# Meeting an Exposed Strand: Nanobody Changes Against a Type I Secretion Domain

The target is a type I secretion C-terminal target domain-containing protein from an *Acinetobacter* strain; the binder is a nanobody. The structures and the effects on binding are all computed, sensible estimates from a prediction model rather than measurements, and whether any of these designs really binds is unknown.

Target sequence: MAEEALKNSFVQQSLSRPLNAEDEVDTVVSGDTSNNTFTSDATVSELFVLNGGQDILKLIQNSSGETLVDYVSDFKVTEDKLDLSEFLDSNHVNSSNIQDYLGVSYDADLKTNTVSVRTDLNGNSKDILVLTNQSEYLSVQDLLINQAVMY

Starting nanobody, the first parent sequence: QVQLQESGGGLVQAGESLRLSCAASGGTLSLYRTGWFRQAPGKEREFVASIDRGGVIRYAMDFVKGRFTISRDNSKNTLYLQMNSLKPEDTAVYYCAASSREGNSVSAEDFDYWGQGTQVTVSS

Folding the sequences together gives this model.
């Protein structure tokens, strides 16, 4: 009880915020049940609540170089798309090499898939998005098969 | 040029509710990203909530915690802020704002059109 409550201490507020987002985000962003296009604010961390529909989330790269991580509470790989064109340079990234630039790691305890990118093969990988409420690993291959990444 | 006029402020007791209205003239609100800011005495103006042109809603996390709801009625060309469970720390002048700029920044500098403000005072 206490340990589980502690693990979930920043998860749920009246807006159904994700696990581990309580003190990490500055704004909550909400769509409706239709098809919405969301564009992130690169200057703050945000919690996205897509609310169904076939949605596109465009992530904007922070020019300061600081790592800001956004959260999505209800991403569905078969319906929703991530527009990562600001992180993945189409002159160098293609279907054959995208796995060198894009990664996903899964945390079964938190039920999160964390998306990371590398903008330069010689540079470090950066976490940019946490998908919460995830019952299983969502690999880069799963994203590609479902056409859920735009670059 | 769009012009914005707030109303609905006043003095209320802690725990009560208010609904603020922002009537627009000279322009159509749905063509703008629109929102609410507030400024408490001695503090900088801070973001409360916004609706973009596509209907996507943003809320500031730190002080609203689900008590405030923004909405827009396009048939009345009016933006609303429903404020429930009001607390003394919600005491501020509330401003309606609109932006025609590209992007989604919630910084006050990115909003071009402002109302004159309406005072909300919450007594303990």
């Amino acid at each position: 009880m206490a340990e589980e409550a502690l693990k979930n201490s920043f998860v749920q507020q009246s807006l159904s915020r994700p696990l581990n987002a309580e003190d990490e985000v500055d704004t909550v962003v909400s769509g409706d049940t239709s098809n919405n296009t969301f564009t992130s604010d690169a200057t703050v961390s945000e919690l996205f609540v897509l609310n169904g529909g076939q949605d596109i989330l465009k992530l904007i790269q922070n020019s300061s170089g600081e790592t800001l991580v956004d959260y999505v509470s209800d991403f569905k790989v078969t319906e929703d798309k991530l527009d990562l064109s600001e992180f993945l340079d189409s002159n160098h990234v293609n279907s054959s090499n995208i796995q060198d630039y894009l990664g996903v790691s899964y945390d079964a305890d938190l039920k999160t898939n964390t998306v990371s990118v590398r903008t330069d093969l010689n540079g470090n990988s950066k976490d940019i998005l946490v998908l919460t409420n995830q019952s299983e690993y969502l690999s880069v291959q799963d994203l590609l098969i479902n056409q859920a990444v735009m670059y | 040029q769009v012009q914005l006029q707030e109303s609905g402020g006043g003095l209320v007791q802690a725990g009560e509710s208010l609904r603020l209205s922002c009537a627009a003239s000279g322009g159509t609100l749905s063509l703008y990203r629109t929102g609410w800011f507030r400024q408490a005495p001695g503090k900088e103006r801070e973001f409360v909530a916004s609706i973009d042109r596509g209907g996507v809603i943003r809320y500031a996390m730190d002080f609203v915690k689900g008590r405030f709801t923004i909405s827009r009625d396009n048939s009345k060309n009016t933006l609303y802020l429903q404020m429930n469970s009001l607390k003394p720390e919600d005491t501020a002048v509330y401003y309606c704002a609109a932006s025609s700029r590209e992007g989604n920044s919630v910084s006050a500098e990115d909003f071009d059109y402002w109302g004159q403000g309406t005072q909300v005072t919450v007594s303990s």

Residues are numbered sequentially along each chain, so nanobody numbers may differ from standard antibody schemes.

The site poses a mixed chemical problem. Target strand residues Val28 to Ser30 offer backbone groups that want hydrogen-bonding partners. Beside them lie greasy patches, Val29 and Phe38, and a scatter of acids: Glu22, Asp26, Asp41 and Glu46. A binder must satisfy the backbone, cover the greasy surface and answer the negative charge. In each problem below, one or two changes are made to the current parent sequence.

## I57F with R58E

**Problem.** Two neighbours in the nanobody's CDR2 loop change together: Ile57 becomes the larger, aromatic Phe, and the positive Arg58 becomes the negative Glu. Can the loop absorb both?

**Solution.** The pair is predicted to be severely damaging, and the parent sequence stays. In the parent, Ile57 pairs backbone to backbone with target Ser30, while Arg58 lies against Val29, hydrogen-bonds to the backbone of Thr39 and forms a salt bridge with Glu46. The variant gives no dependable pose, so its contacts cannot be read. A likely reason is that Glu58 sets a negative charge near Glu46, though the two changes cannot be judged separately.

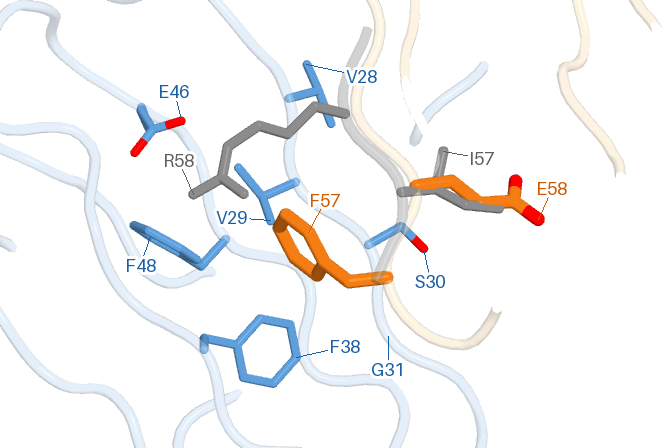
The I57F, R58E variant laid onto the earlier design's pose, with old side chains gray, new ones orange and target residues, including Ser30, Phe38 and Glu46, in blue. In every panel, a dashed line is a polar contact in that particular model; some don't hold up in repeat predictions, and the text doesn't count them.

## I57V

**Problem.** Ile57 in CDR2 now changes alone, to Val, which is one carbon shorter but still branched and greasy. Does the trim matter?

**Solution.** This variant ranks higher and becomes the new parent sequence. The backbone pairing with target Ser30 is kept, and the Val57 side chain now also rests against Ser30. Elsewhere, the binder's Met61 gains contact with target Glu22. The smaller side chain probably fits more closely beside the strand.

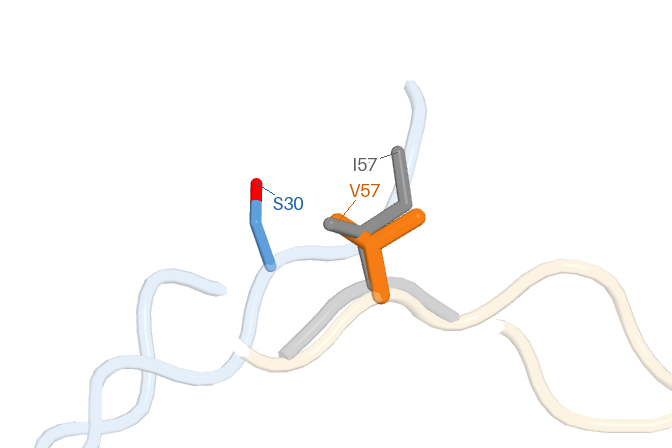
Close-up of I57V beside target Ser30.

## R58F

**Problem.** Arg58 in CDR2 becomes Phe, exchanging a long, charged side chain for a flat, greasy one. The target has both acids and greasy surface nearby. Which matters more here?

**Solution.** R58F is predicted to weaken binding by a large margin, so it is not carried forward. Arg58 had touched Val29, bonded to the Thr39 backbone and paired with Glu46. With Phe58 the model finds no pose it can trust. Phe could in principle cover Val29, but it cannot neutralize Glu46, which plausibly explains the loss.

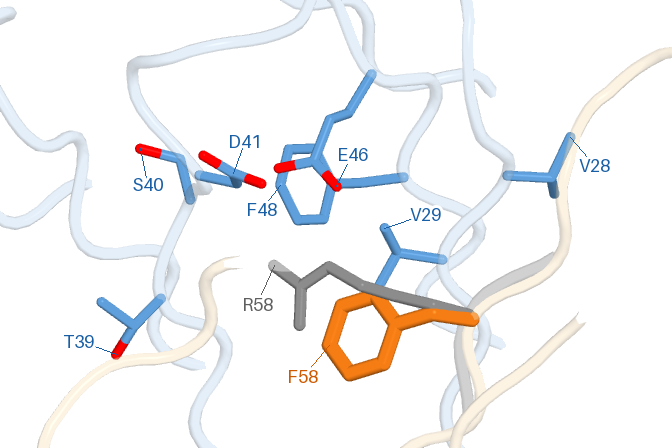
The R58F variant laid onto the earlier design's pose, with target residues including Val29, Thr39 and Glu46.

## V56T with V57S

**Problem.** Two adjacent CDR2 valines become small hydroxyl-bearing residues, Thr56 and Ser57. Is a more polar loop acceptable next to this strand?

**Solution.** The variant falls far behind in the prediction, and the parent sequence is retained. Thr56 still lies against target Phe38, as Val56 did, and Ser57 keeps the backbone pairing with Ser30. What disappears is the side-chain contact between residue 57 and Ser30. Lost greasy surface may contribute, but so small a change in contacts does not account for so large a drop, and the two changes are not separated.

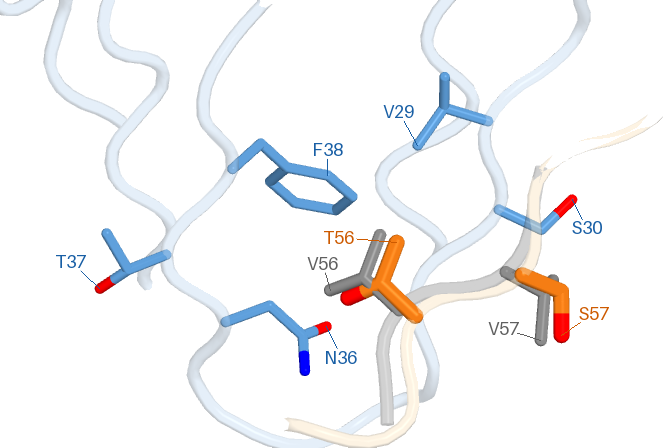
Close-up of V56T and V57S, with target residues including Ser30 and Phe38.

## S105G

**Problem.** Ser105, in the CDR3 loop, loses its side chain altogether by becoming Gly. Was that hydroxyl doing anything?

**Solution.** The change is predicted to be tolerated, with binding about the same, and the parent sequence is kept. Ser105 only grazes target Asp41, and Gly105 does likewise. The small hydroxyl seems to have contributed little.

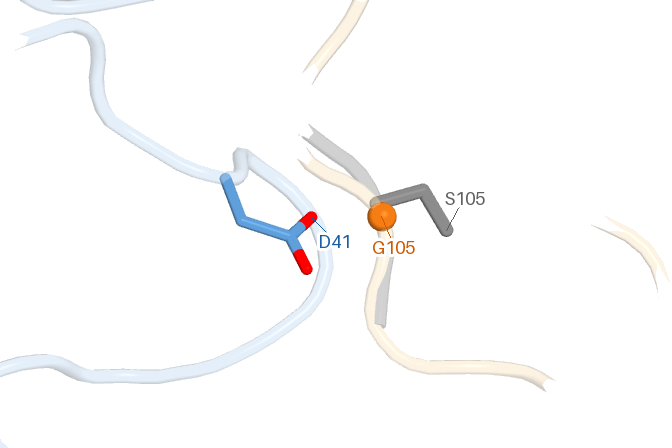
Close-up of S105G near target Asp41.

## V57Y with N104D

**Problem.** Val57 in CDR2 becomes the bulky, aromatic Tyr, while Asn104 in CDR3 becomes Asp, similar in shape but negatively charged. How does the site receive added bulk and added charge?

**Solution.** Together they are predicted to impair binding, and neither is carried forward. Tyr57 keeps the backbone bond to target Ser30 but loses the side-chain contact there. Asn104 had lightly touched Thr39, Ser40 and Asp41; Asp104 grazes only Thr39 and Asp41. Arg58 gains a contact with Thr27, which evidently does not compensate. Placing Asp104 near Asp41 probably adds repulsion, but the share owed to each change is unknown.

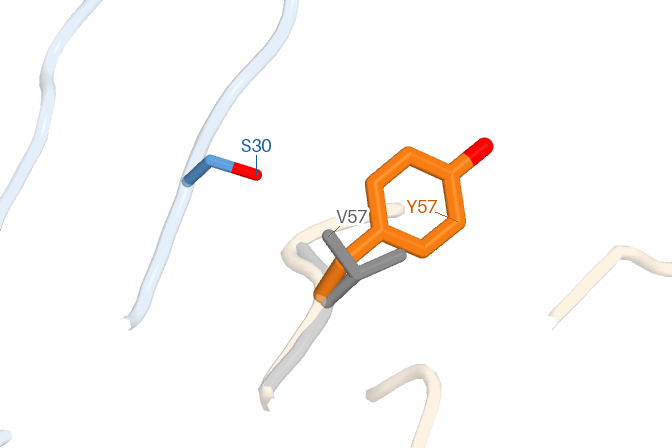
Close-up of V57Y beside target Ser30.

## R58W

**Problem.** Arg58 in CDR2 becomes Trp, the largest aromatic side chain. Can sheer surface area stand in for charge?

**Solution.** R58W ranks lower than the parent sequence, which remains in place. The nanobody is modelled in a different pose, where Trp58 lies against target Gln99 and Asp100. Gone are Arg58's contact with Val29, its bond to the Thr39 backbone and its salt bridge with Glu46. Without a positive charge to pair with Glu46, the original placement is probably less favored.

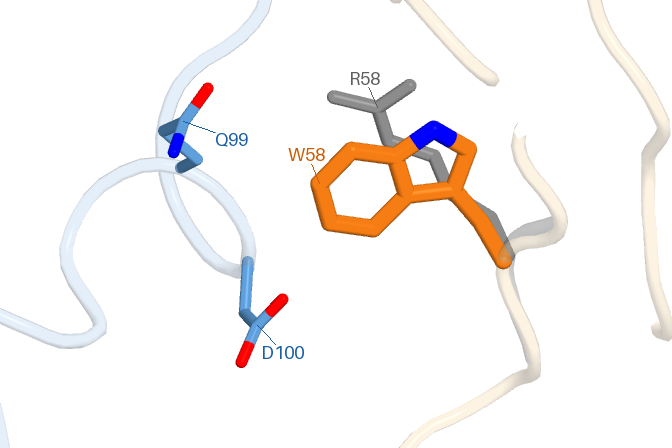
Close-up of R58W, the old binder laid onto the new pose, with target Gln99 and Asp100.

## V56Y

**Problem.** Val56 in CDR2 becomes Tyr. Its aromatic ring might stack on a greasy neighbour, or it might be too big. Which is it?

**Solution.** V56Y is predicted to be strongly damaging; the parent sequence stands. Val56 sits against target Phe38, whereas the Tyr56 variant yields no reliable pose. The ring is probably too bulky for a spot that a compact Val fills.

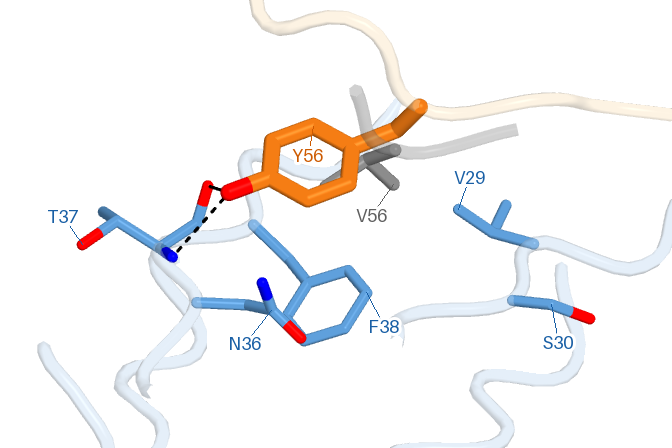
Close-up of V56Y, with target residues including Asn36 and Phe38.

## R58M

**Problem.** Arg58 in CDR2 becomes Met, which is long, flexible and greasy but uncharged. Is length enough?

**Solution.** Evidently not in the model: the variant comes out far behind, and Arg58 stays. The parent's contacts with Val29, the Thr39 backbone and Glu46 give way to a pose too uncertain to interpret. Met could still reach greasy surface, but it offers neither a charge for Glu46 nor a hydrogen bond for Thr39.

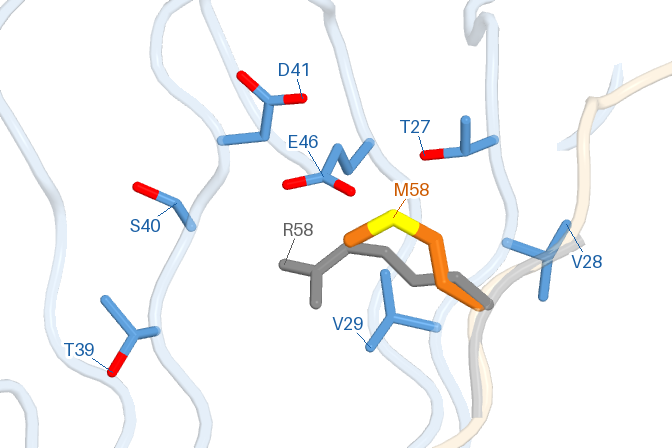
The R58M variant laid onto the earlier design's pose, with target residues including Val29, Thr39 and Glu46.

## Y59R

**Problem.** Tyr59, at the end of the same CDR2 stretch, becomes Arg. Does another positive charge help near so many acids?

**Solution.** The prediction barely moves, and the parent sequence is kept. Residue 59 pairs with target Val28 through its backbone, and Arg59 does the same. Arg58 gains a contact with Thr27, while Val57 loses Ser30 and Met61 loses Val25. Since the main contact here comes from the backbone, the side chain is plausibly free to vary.

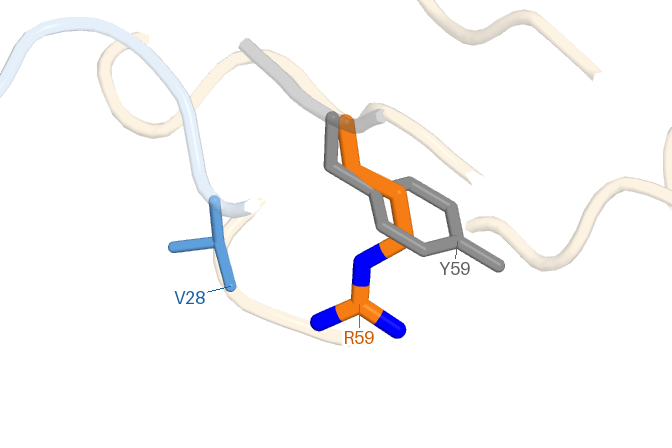
Close-up of Y59R beside target Val28.

## R58D

**Problem.** Arg58 in CDR2 becomes Asp, which is short and negative. What does reversing the charge do on its own?

**Solution.** Binding is predicted to weaken greatly, and the change is dropped. Arg58's salt bridge with target Glu46 cannot form with Asp58, nor can the model place this variant with confidence. Repulsion between like charges is the natural inference.

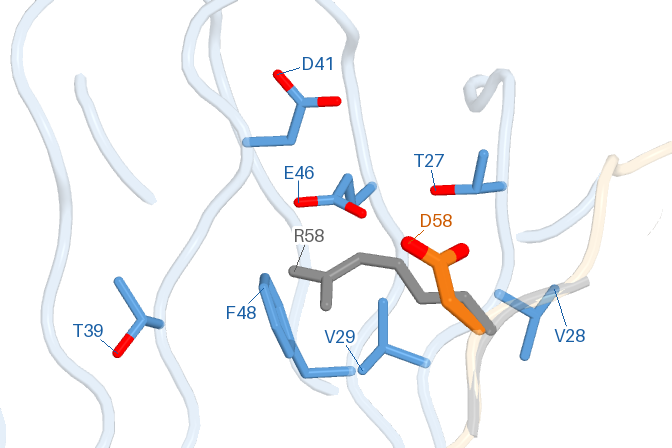
The R58D variant laid onto the earlier design's pose, with target residues including Val29, Thr39 and Glu46.

## N104G

**Problem.** Asn104 in CDR3 becomes Gly, giving up a polar side chain for a smaller, more flexible residue. Is that a loss or a relief?

**Solution.** N104G is predicted to be advantageous and becomes the new parent sequence. Position 104 itself still only brushes target Thr39, Ser40 and Asp41. The visible gain is next door, where the binder's Val106 now meets Val44. Gly's flexibility may let the loop settle better.

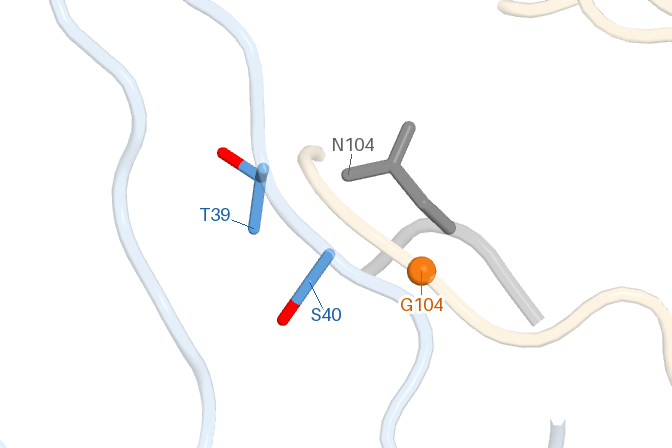
Close-up of N104G near target Thr39 and Ser40.

## D52G

**Problem.** Asp52 in CDR2 becomes Gly, removing a negative charge from a binder that faces an acidic site. Does this pay?

**Solution.** It does not: the variant is predicted to weaken binding, and Asp52 stays. Asp52 had a slight contact with target Thr37, and Gly52 has no lasting one. Losing a polar partner for Thr37 may matter, though so faint a contact explains the result only partly.

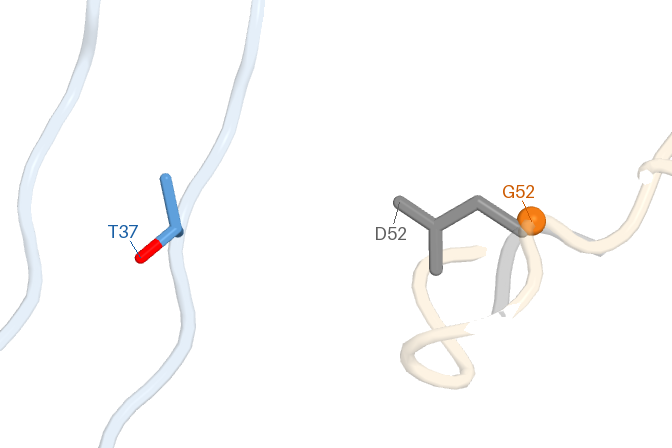
Close-up of D52G near target Thr37.

## G103S

**Problem.** Gly103 in CDR3 becomes Ser, adding a small hydroxyl. Will it find a partner?

**Solution.** G103S ranks level with the parent sequence, which is kept. Gly103 had skimmed target Thr39, and Ser103 holds no steady contact. The added hydroxyl apparently finds nothing useful to bond.

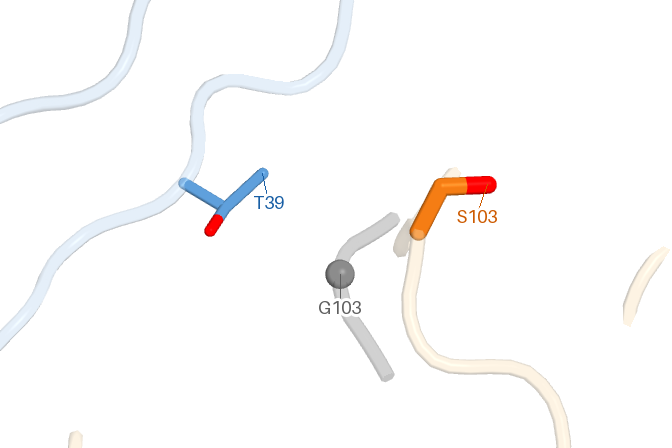
Close-up of G103S near target Thr39.

## V57T with S105H

**Problem.** Val57 in CDR2 becomes Thr, similar in shape but carrying a hydroxyl, and Ser105 in CDR3 becomes the larger, ring-bearing His. What does the pair bring?

**Solution.** The pair comes out ahead and is carried forward. Thr57 keeps the backbone bond to target Ser30 but loses Val57's side-chain contact. Ser105 had merely grazed Asp41; His105 lies against it, hydrogen-bonds to the Thr39 backbone through its side chain and bonds to Asp41 through its own backbone. One blemish is that the binder's Asp110 now sits near Asp41, like charge to like. The new contacts center on His105, whose larger polar ring can reach more, but the changes were not tested apart.

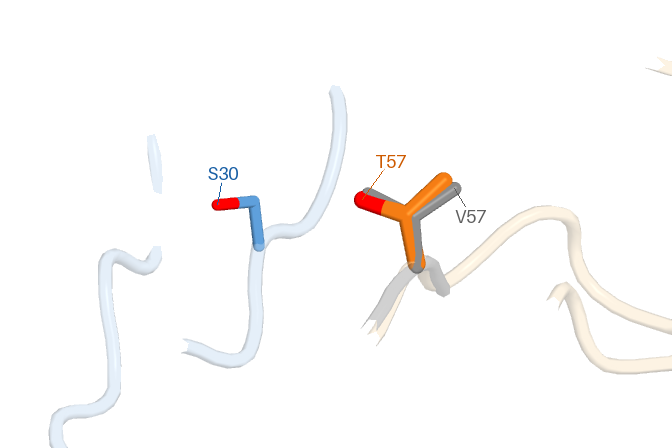
Close-up of V57T beside target Ser30.

## The Resulting Sequence

The last variant is the overall best, predicted to bind far better than the starting nanobody. It differs from the start by I57T, N104G and S105H.

Final nanobody: QVQLQESGGGLVQAGESLRLSCAASGGTLSLYRTGWFRQAPGKEREFVASIDRGGVTRYAMDFVKGRFTISRDNSKNTLYLQMNSLKPEDTAVYYCAASSREGGHVSAEDFDYWGQGTQVTVSS

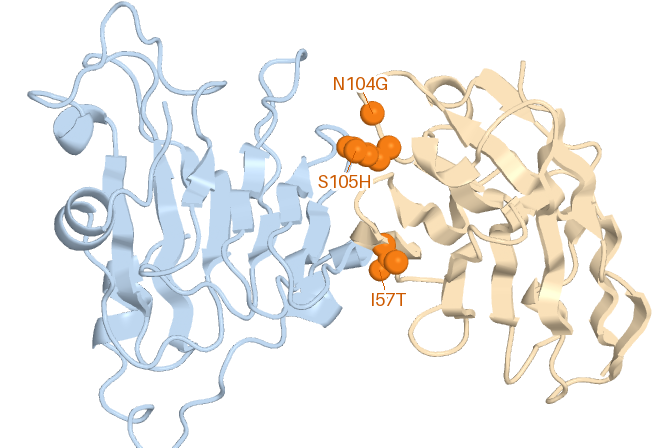
The whole final complex, target pale blue and binder pale orange, with the side chains that differ from the start as orange spheres.

## What This Target Wants From a Binder

The predictions favor a CDR2 strand that pairs with the target's backbone, anchored by Arg58. Every replacement tried there, whether acidic, aromatic or greasy, lacks the positive charge that meets Glu46, and each variant carrying one ranks lower.

Position 56 favors a compact, greasy side chain against Phe38; Tyr is predicted to be damaging, and Thr fell only in company with V57S. Position 57 favors a modest, branched side chain: Val improves on Ile by itself, while Thr succeeds alongside S105H. Phe, Tyr and Ser there all appeared in losing pairs, so the case against them is suggestive. Position 59 works through its backbone and tolerates Arg.

In CDR3, Gly104 is favored, while an acid there is doubtful beside Asp41. Position 105 gains nothing from Gly but may reward His. Asp52 is worth keeping. Met61 and Lys65, which meets Glu22 in a salt bridge in the final model, look useful but were never varied. Above all, the predictions advise against giving up Arg58's positive charge or crowding position 56 with a large ring.